# Antibody Fv substitutions against the bacterial ribonuclease P protein

The starting design is an antibody Fv modelled against the protein component of bacterial ribonuclease P. All structures here are computed, and each change in binding reflects how a structure prediction model rates the variant's interface, not a measurement.

Target: MSEALKKTSRLLEKADYEHVFKKGLRHHGKYFLVIVCPNELETARVGVVVSRKVSPRAVVRNQIKRQIRESFRRKKNLLKGLDFVVVAKNAAAGIDRLTLRSSLESYWRKNSDNVY

Starting design: VH: EVQLQESGPSLVKPSQTLSLTCSVTGDSVENVEFSWIRKFPGNKLEYMGYINFFGKIYYHPSLKSRISITRDTSKNQHYLQLSSVTTEDTATYYCANLTLQYWGEGTLVTVSA VL: DIVLTQSPATLSVTPGDSVSLSCRASQSVSMYLHWYQQKSHESPRLLIKYASMRESGIPSRFSGSGSGTDFTLSINSVETEDFGMYFCQQGYDLPLTFGGGTKLEIK

Structure prediction before any mutation:
């Protein structure tokens, strides 16, 4: 069963991104910086940041954004009550989809274990 | 796992510039964003400032005229400079990741004539 | 700046006792309150994040509670390795600020 990430599971407003940037704790990996803070919702939400420094090509940036959202969508039920911002690092450009997915899934598991 | 180590002189004279280096080692998946904190005699902790992933800098307002935080990602190093020091700047100085989840060992700096 | 007031300044206890440490903020910090331990000659170690979430590797005898302005760190059945300083830190607004600390010492 495959489904697109609904708007209720996305950070849509600049203020929501800023809140997570200001107050969220940082988790670094090779390809991504993941910032997480609690929300007071029944859902998990994700924002994505892929700057031109990662790739000047919009197609590449959008591919990375889709990988982040697809990975989050599959795990979001384990992450309820948390807001995430995922910032792509330069190393994320040109890396295969399986490797990016593995990296992200490691973060989702780590943060679901820490939410008690 | 990331490890942080502060280094620099342990004694600085008043009016001089205090310069410290934070070296990042281990599985250095991130070496670009960090904070500086100091602990005064008497256990008072003061947040000094940060440089974040995008290179944006924050300085504590009380230090803004005297402080500089910079980095050299090719050397896995972060730098603190504090100019025009007085004896009131005597403290243990720590570097830490941006949100203070893990800290360096700290280095005592004494400001004395 | 947001002022954090910790009490008591010192707790003298015997191993096996249960204790509670208080941190009060001068204004609401929501749940953005973190607890650290610092033992002699060591750097601070994060224990509790977001008021109540234990950091990975922290023993279950440590717990945190509270929100807004009043926060508590609880240690159920103190062990000999738990003696040292405990600080709260708010992550709500810049500059980040710390409490004055509570010293947990052997009686």
């Amino acid at each position: 069963m495959s489904e697109a990430l609904k708007k209720t599971s996305r950070l849509l407003e600049k203020a929501d991104y800023e809140h997570v940037f200001k107050k969220g704790l940082r988790h670094h990996g090779k390809y991504f910086l993941v910032i997480v803070c609690p929300n007071e919702l029944e859902t998990a939400r994700v924002g994505v940041v892929v700057s031109r420094k990662v790739s000047p090509r919009a197609v590449v940036r959008n591919q990375i954004k889709r990988q982040i959202r697809e990975s989050f969508r599959r795990k979001k039920n384990l992450l309820k009550g948390l807001d995430f911002v995922v910032v792509a690092k330069n190393a994320a450009a040109g890396i295969d989809r399986l490797t990016l997915r593995s990296s992200l899934e490691s973060y989702w598991r780590k943060n679901s274990d820490n939410v008690y | 796992e990331v490890q942080l180590q502060e280094s620099g002189p342990s004694l600085v004279k008043p009016s001089q510039t205090l310069s410290l280096t934070c070296s990042v080692t281990g599985d250095s998946v991130e070496n670009v964003e960090f904070s500086w904190i100091r602990k005064f005699p008497g256990n008072k902790l003061e947040y000094m400032g940060y440089i974040n992933f995008f290179g944006k800098i924050y300085y504590h307002p009380s230090l803004k005229s005297r402080i500089s935080i910079t980095r050299d990602t090719s050397k896995n190093q972060h730098y603190l400079q504090l100019s025009s020091v007085t004896t009131e700047d005597t403290a243990t100085y720590y570097c830490a990741n941006l949100t203070l989840q893990y800290w360096g060992e700290g280095t005592l700096v004494t400001v004395s004539a | 700046d947001i002022v954090l007031t910790q009490s008591p300044a010192t707790l003298s206890v015997t191993p096996g006792d249960s204790v509670s440490l208080s941190c009060r903020a001068s204004q609401s910090v929501s749940m953005y309150l973190h607890w650290y331990q610092q033992k002699s000659h060591e750097s601070p170690r994060l224990l509790i994040k977001y008021a109540s979430m234990r950091e990975s590797g922290i023993p279950s005898r440590f717990s945190g509670s509270g929100s807004g302005t009043d926060f508590t760190l609880s240690i159920n059945s103190v062990e000999t390795e738990d003696f040292g300083m405990y600080f709260c830190q708010q992550g709500y607004d810049l500059p980040l600020t710390f409490g004055g600390g509570t010293k947990l010492e052997i009686k």

Heavy-chain residues are marked HC and light-chain residues LC, numbered sequentially along each chain. Unmarked residues belong to the target.

The Fv sits across the stretch from H19 to H28 and its neighbouring strands. LC covers helical H19 and K23 and reaches P38 and E40. CDR-H3 meets L25 and R26, CDR-H1 meets R26, H28 and K89, and CDR-H2 lies against F21, L33 and V87.

Each step is compared with the parent sequence, the best design so far, and is carried forward only if it improves on it.

## Step 1: HC F54Y/LC Y50Q/LC G91R

HC F54 in CDR-H2 rests on F21. LC Y50 in CDR-L2 hydrogen-bonds to the L25 and V36 backbone and lies against L25, C37 and P38, while LC G91 in CDR-L3 grazes K23.

The variant is predicted to bind far worse, and the model cannot place it reliably. Losing the ring at LC 50 or bringing arginine near K23 could be responsible, but the effects cannot be separated.

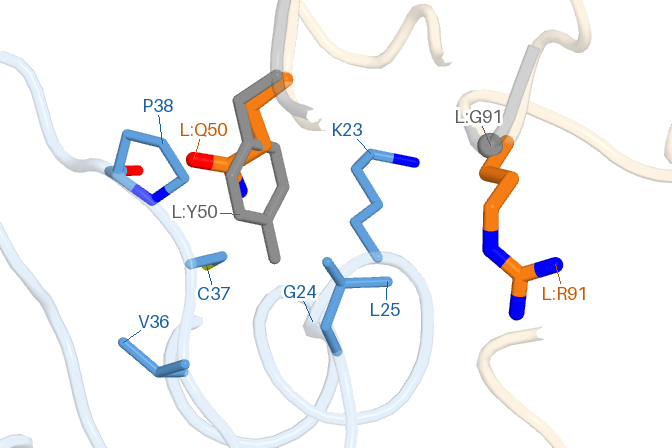
LC Y50Q/G91R laid onto the parent's pose near K23, L25 and P38, with old side chains gray, new ones orange and target residues blue. The close-ups each come from a single predicted structure, whose polar contacts are dashed; the text follows the consensus of the predictions, so the two can differ.

## Step 2: LC Y32R

LC Y32 in CDR-L1 hydrogen-bonds to H19 and leans on H19 and K23.

Predicted affinity decreases sharply, and no dependable pose emerges. The tyrosine probably supplies a shape and hydrogen bond that arginine cannot reproduce, and positive charge is a poor match for K23.

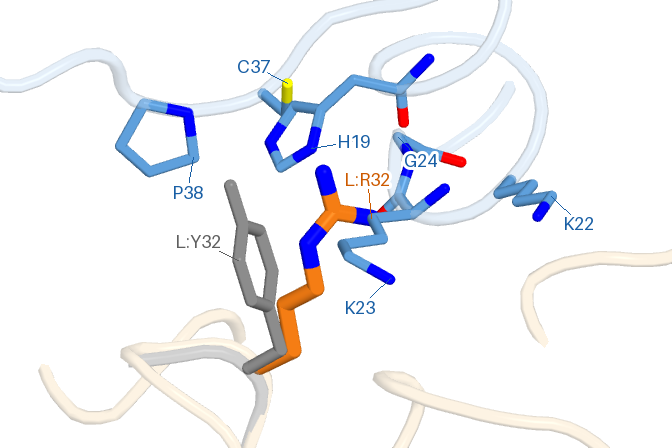
LC Y32R laid onto the parent's pose beside H19, K22 and K23.

## Step 3: HC L98T/LC G91K/LC Y92H

HC L98 in CDR-H3 lies against R26. LC G91 skims K23, and LC Y92 both contacts that lysine and makes a backbone hydrogen bond with it.

Together, the substitutions are predicted to impair binding. HC T98 hardly reaches R26, and LC H92 keeps only the backbone bond. LC K91 bonds to the K22 backbone but brings its charge close to R26. HC T99 also loses its bond to the R26 backbone, and LC Y32 its packing with H19. Repulsion and looser packing may both contribute.

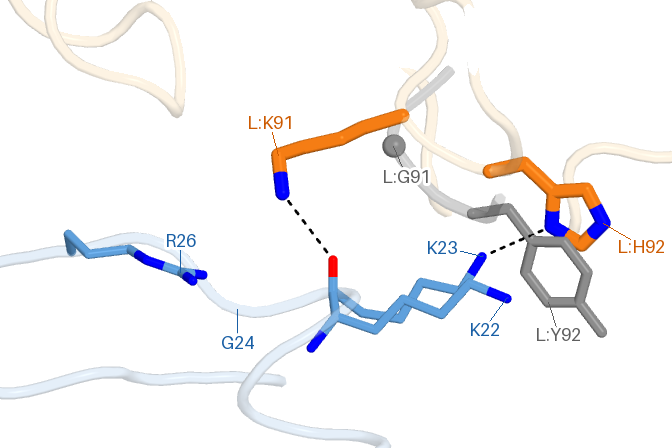
LC G91K/Y92H with K22, K23 and R26.

## Step 4: HC N31Y

HC N31 in CDR-H1 has no lasting contact with the target.

This variant is more likely to bind, by the model, and becomes the parent sequence. HC Y31 lies against K89 and hydrogen-bonds to the N90 backbone. HC D27 gains a salt bridge with K89 and a hydrogen bond to H28, which HC V2 now also touches. In exchange, HC E33 leaves H28 and HC F53 leaves K89. Tyrosine likely suits the site because its ring can cover the lysine's hydrocarbon stem while its hydroxyl remains available for hydrogen bonding.

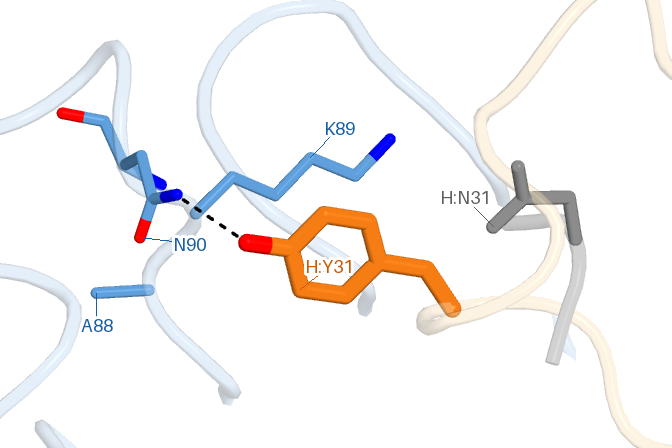
HC N31Y beside A88, K89 and N90, with the old binder laid onto the new pose.

## Step 5: HC D27L/Y31M/F54L

HC D27 engages H28 and K89, HC Y31 engages K89 and N90, and HC F54 touches F21.

The model expects much worse binding. HC L27 and HC L54 make no lasting contacts. HC M31 nestles against L33, V87 and K89, while HC E30 takes up the N90 backbone bond. The HC V2 contact with H28 and the HC T99 contacts with K23 and G24 disappear. The new hydrophobic contacts apparently cannot offset the losses, which include the salt bridge to K89.

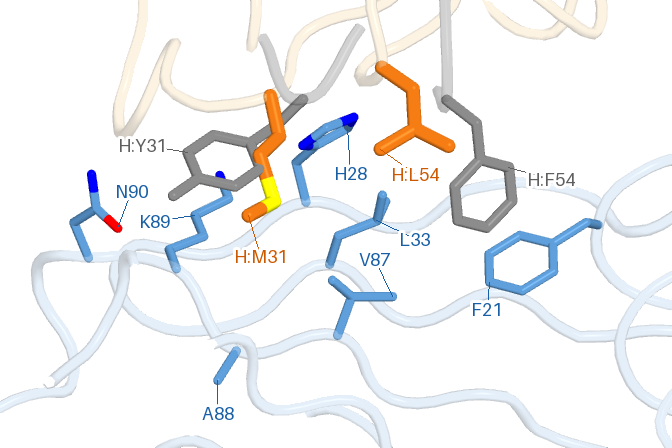
HC Y31M/F54L with F21, L33, V87, K89 and N90.

## Step 6: HC F34A/F53L/G55E

HC F53 in CDR-H2 covers the hydrophobic patch of F21, L33 and V87. HC F34 in CDR-H1 and HC G55 in CDR-H2 have no consistent target contact.

Predicted affinity increases, and all three substitutions enter the parent sequence. HC L53 keeps F21 and L33 but gives up V87, HC A34 and HC E55 stay off the target, and HC V32 gains contact with H28. The contacts do not clearly explain the gain. Loop adjustment or added negative charge near a basic target could help, but no substitution can be credited alone.

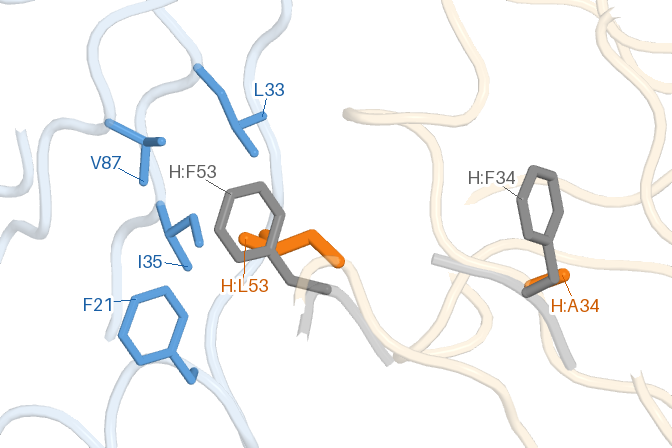
HC F34A/F53L with F21, L33, I35 and V87.

## Step 7: HC Y31D/HC Q101Y/LC Y92R

HC Y31 holds K89 and N90. HC Q101 in CDR-H3 touches L25 and hydrogen-bonds to the R26 backbone, and LC Y92 makes its backbone bond with K23.

The result is far less likely to bind, by the model, which settles on no reliable arrangement. Plausible causes include the lost ring over K89, the lost glutamine at the strand and an arginine near K23.

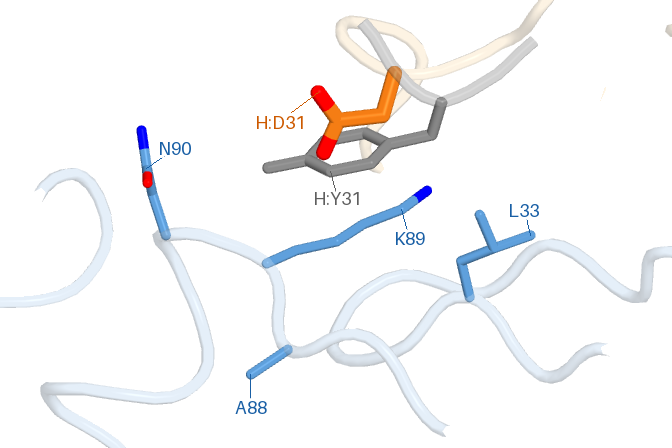
HC Y31D with L33, K89 and N90.

## Step 8: HC Y102V/LC Y32L/LC Y92S

In the parent, HC Y102 in CDR-H3 rests against H28 and hydrogen-bonds to it. LC Y32 does likewise with H19 and also touches K23, LC Y92's backbone partner.

Replacing these tyrosines is predicted to impair binding. HC V102 loses H28, and LC L32 touches K23 and P38 but not H19. LC S92 retains the backbone bond. HC D27 loses its bond to H28 and HC T99 its bond to G24, although LC Y50 regains the L25 and V36 backbone. Weaker engagement of both histidines is a likely cause.

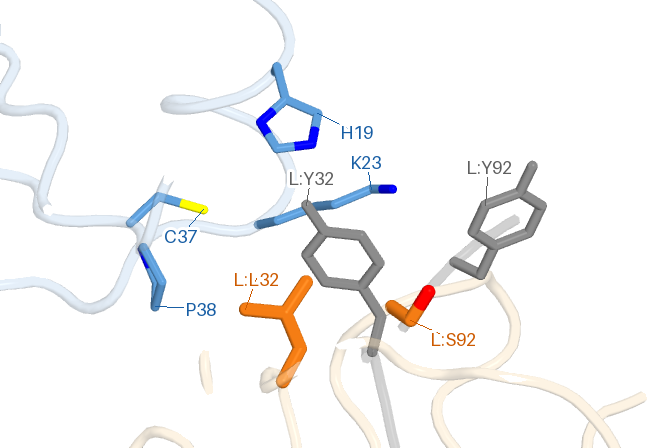
LC Y32L/Y92S with H19, K23 and P38.

## Step 9: LC Y50F

In the parent, LC Y50 hydrogen-bonds to the K23 backbone and lies over L25 and P38.

Predicted affinity is about the same, so tyrosine stays. LC F50 lacks the hydrogen bond but covers L25, C37 and P38, suggesting that nonpolar contact matters more here than the hydroxyl.

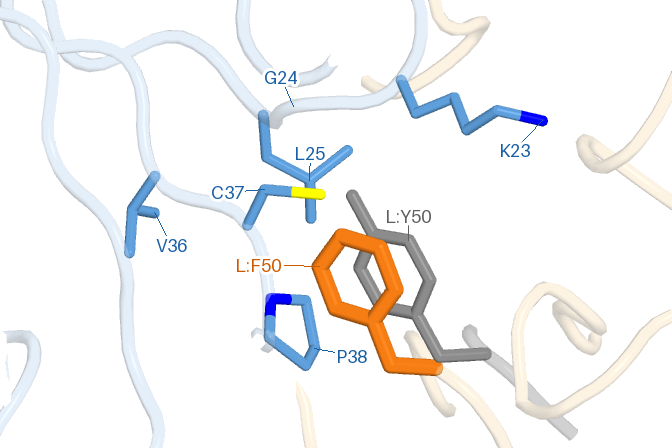
LC Y50F with K23, L25, C37 and P38.

## Step 10: HC F54I

HC F54 sits against the ring of F21.

The model sees little difference in binding, and the parent stands. HC I54 makes no lasting contact, and HC V32 slips off H28. The ring contact seems dispensable, perhaps because HC L53 also covers F21.

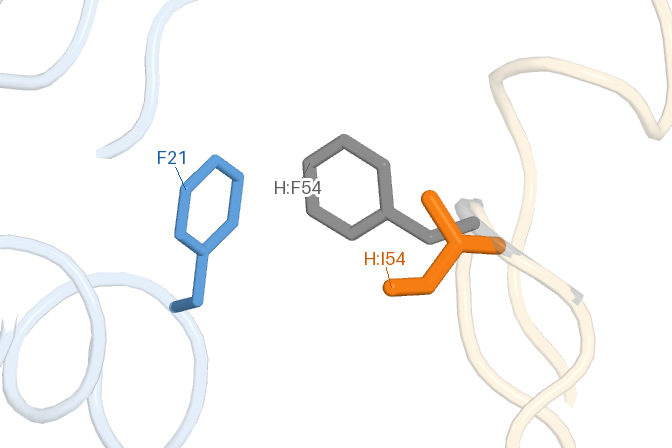
HC F54I beside F21.

## Step 11: HC T99L

HC T99 in CDR-H3 now touches K23 and hydrogen-bonds to the G24 backbone.

The variant is predicted to bind about as well as the parent and is not kept. HC L99 touches K23 and L25, while HC V32 again leaves H28. Added nonpolar contact may balance the lost hydrogen bond.

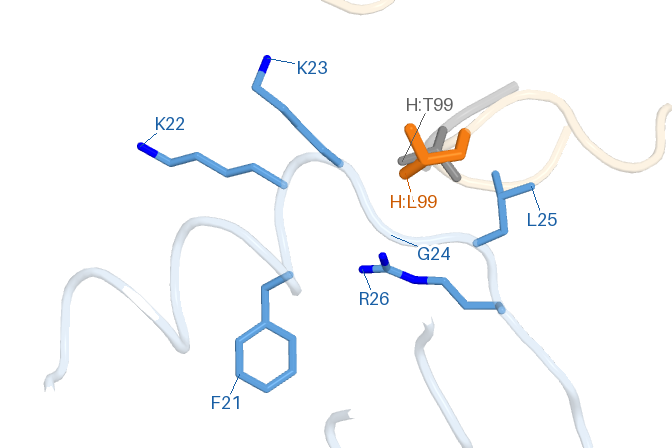
HC T99L with K23, G24 and L25.

## Step 12: HC E33H

HC E33 in CDR-H1 forms a salt bridge with R26.

With histidine here, predicted affinity decreases. HC H33 only brushes R26 and L33. HC V32 loses H28, and LC Y50 gains a bond to the L25 backbone. A mostly neutral histidine cannot replace the carboxylate, so the missing charge pair is the likely cause.

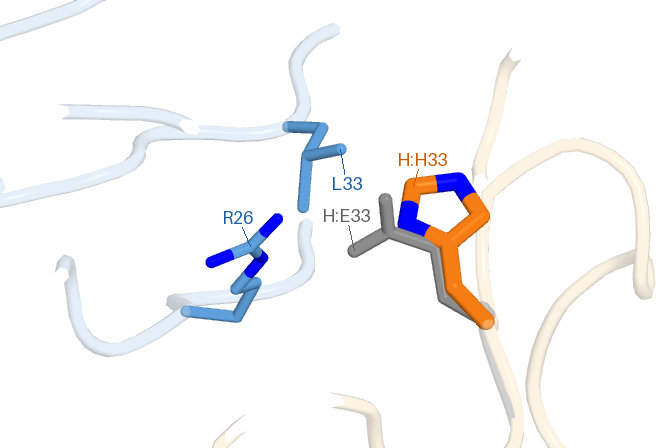
HC E33H with R26 and L33.

## Step 13: LC M31W

LC M31 in CDR-L1 lies against P38 and E40.

Predicted binding is essentially unchanged, and methionine remains. LC W31 keeps both contacts and adds N39. This edge of the site appears to accommodate bulk without rewarding it.

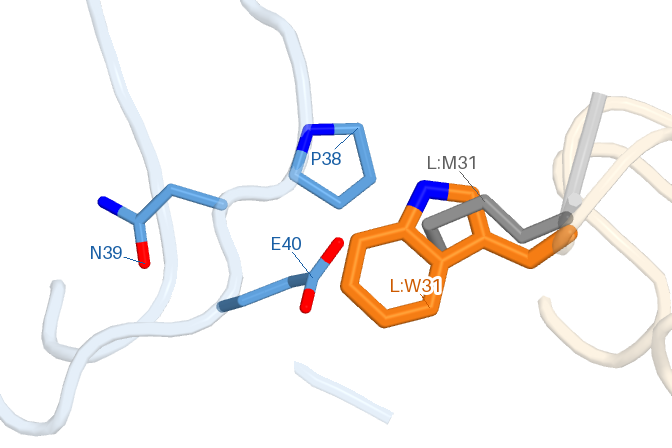
LC M31W with P38, N39 and E40.

## Step 14: HC Y31E/LC M31L/LC Y50L

HC Y31 contacts K89 and N90, LC M31 contacts P38 and E40, and LC Y50 contacts L25, P38 and the K23 backbone.

This combination is predicted to impair binding severely. HC E31 engages H28 instead of K89, HC D27 loses both H28 and its K89 salt bridge, and HC V2 leaves H28. LC L31 keeps only P38, and LC L50 keeps L25 and P38 without the hydrogen bond. LC Y32 picks up C37 and P38, and LC M53 reaches N114. The disrupted hold on K89 is a plausible cause, though the LC substitutions may contribute.

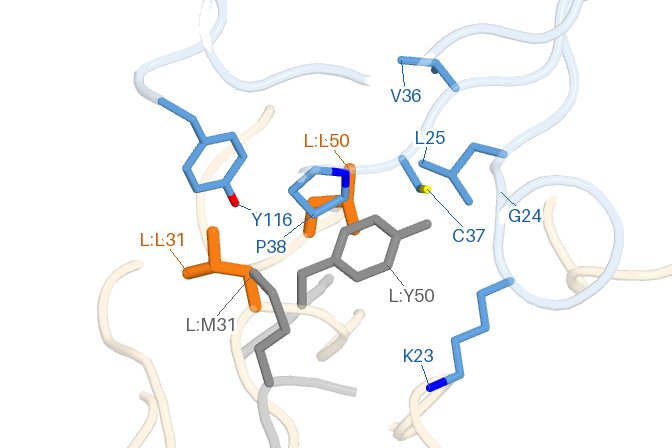
LC M31L/Y50L with K23, L25, C37 and P38.

## Step 15: HC Y31R/LC Y32N/LC Y92E

These tyrosines contact K89 and N90 (HC Y31), H19 and K23 (LC Y32), and K23 through a backbone bond (LC Y92).

Predicted affinity falls steeply, leaving the pose uncertain. Arginine may be repelled by K89, and asparagine offers much less surface to H19. The effect of LC E92 cannot be separated from these.

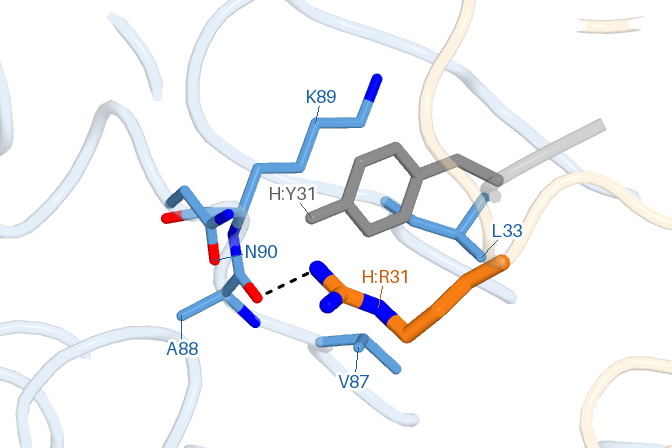
HC Y31R with L33, V87, K89 and N90.

## Step 16: LC G91D

LC G91 makes a backbone hydrogen bond with K23 in the parent.

The variant is about as likely to bind, by the model, so glycine stays. LC D91 preserves the bond, and LC Y50 adds contact with C37. Aspartate forms no salt bridge despite the nearby lysine, which may explain the lack of benefit.

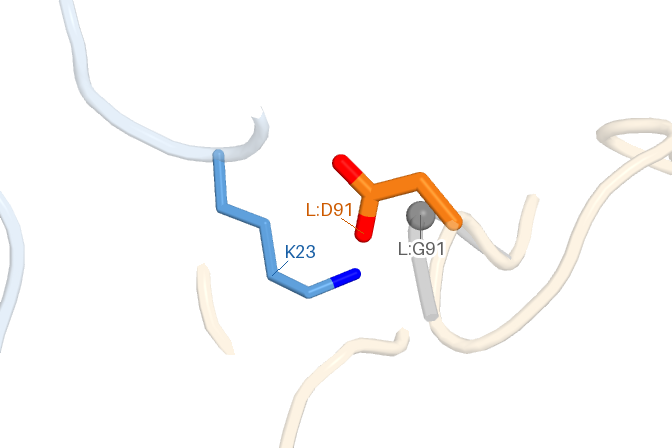
LC G91D beside K23.

## Step 17: HC Y102L/LC Y32K/LC Y92N

HC Y102 and LC Y32 hydrogen-bond to and rest against H28 and H19 respectively. LC Y32 and LC Y92 also meet K23.

The variant is predicted to bind far worse and has no trustworthy pose. Both tyrosine–histidine pairings are removed, and the added lysine may repel K23, as suspected for arginine in step 2.

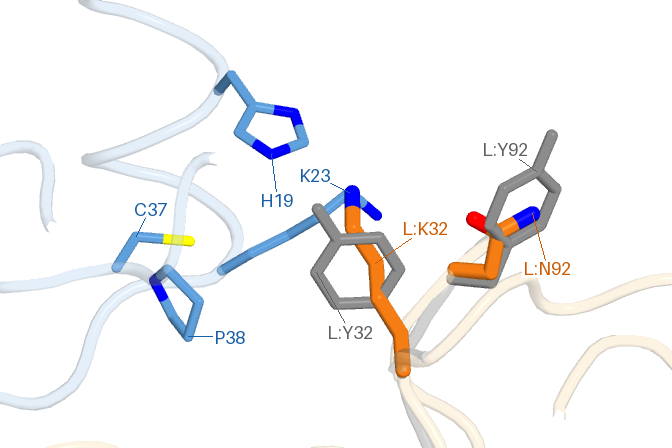
LC Y32K/Y92N laid onto the parent's pose near H19, K23 and P38.

## Final design: HC N31Y/F34A/F53L/G55E

The best design overall comes from step 6 and includes the step 4 substitution, with LC unchanged. It is predicted to bind far better than the starting design, and its interface is modelled with confidence.

Final sequence: VH: EVQLQESGPSLVKPSQTLSLTCSVTGDSVEYVEASWIRKFPGNKLEYMGYINLFEKIYYHPSLKSRISITRDTSKNQHYLQLSSVTTEDTATYYCANLTLQYWGEGTLVTVSA VL: DIVLTQSPATLSVTPGDSVSLSCRASQSVSMYLHWYQQKSHESPRLLIKYASMRESGIPSRFSGSGSGTDFTLSINSVETEDFGMYFCQQGYDLPLTFGGGTKLEIK

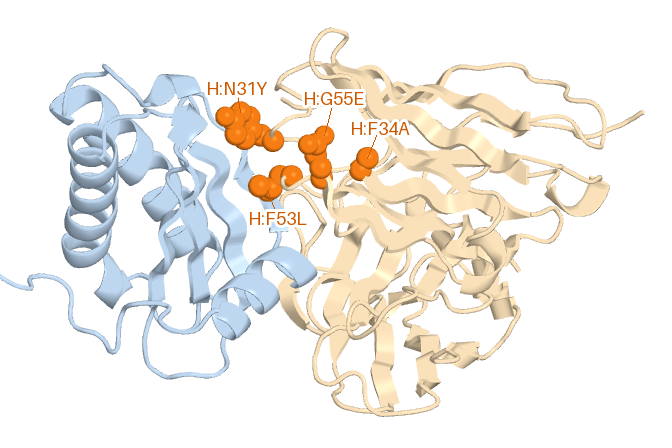
The final complex, with the target pale blue, the binder pale orange and side chains that differ from the start as orange spheres.

## What this target wants from a binder

The predictions favor tyrosines and well-placed acids against this basic, histidine-bearing surface. Single substitutions give the clearest support to tyrosine at HC 31 for K89 and N90, tyrosine at LC 32 for H19 and K23, and glutamate at HC 33 for R26. HC D27 at K89 and H28, HC Y102 at H28, and HC L98 and HC Q101 at R26 also look worth keeping, although they change only in combinations.

Nonpolar side chains suit F21 and L33 (HC 53) and L25 and P38 (LC 50, where either tyrosine or phenylalanine serves). HC A34 and HC E55 are favored as a set with HC L53. HC 54, HC 99, LC 31 and LC 91 each tolerate a replacement without predicted gain.

The predictions argue against adding positive charge near K23, R26 or K89, and against giving up the salt bridges or the tyrosines facing H19, H28 and K89. Charge matching alone appears insufficient, since both variants with an acid in place of HC Y31 are predicted to bind far worse, though each carries other substitutions.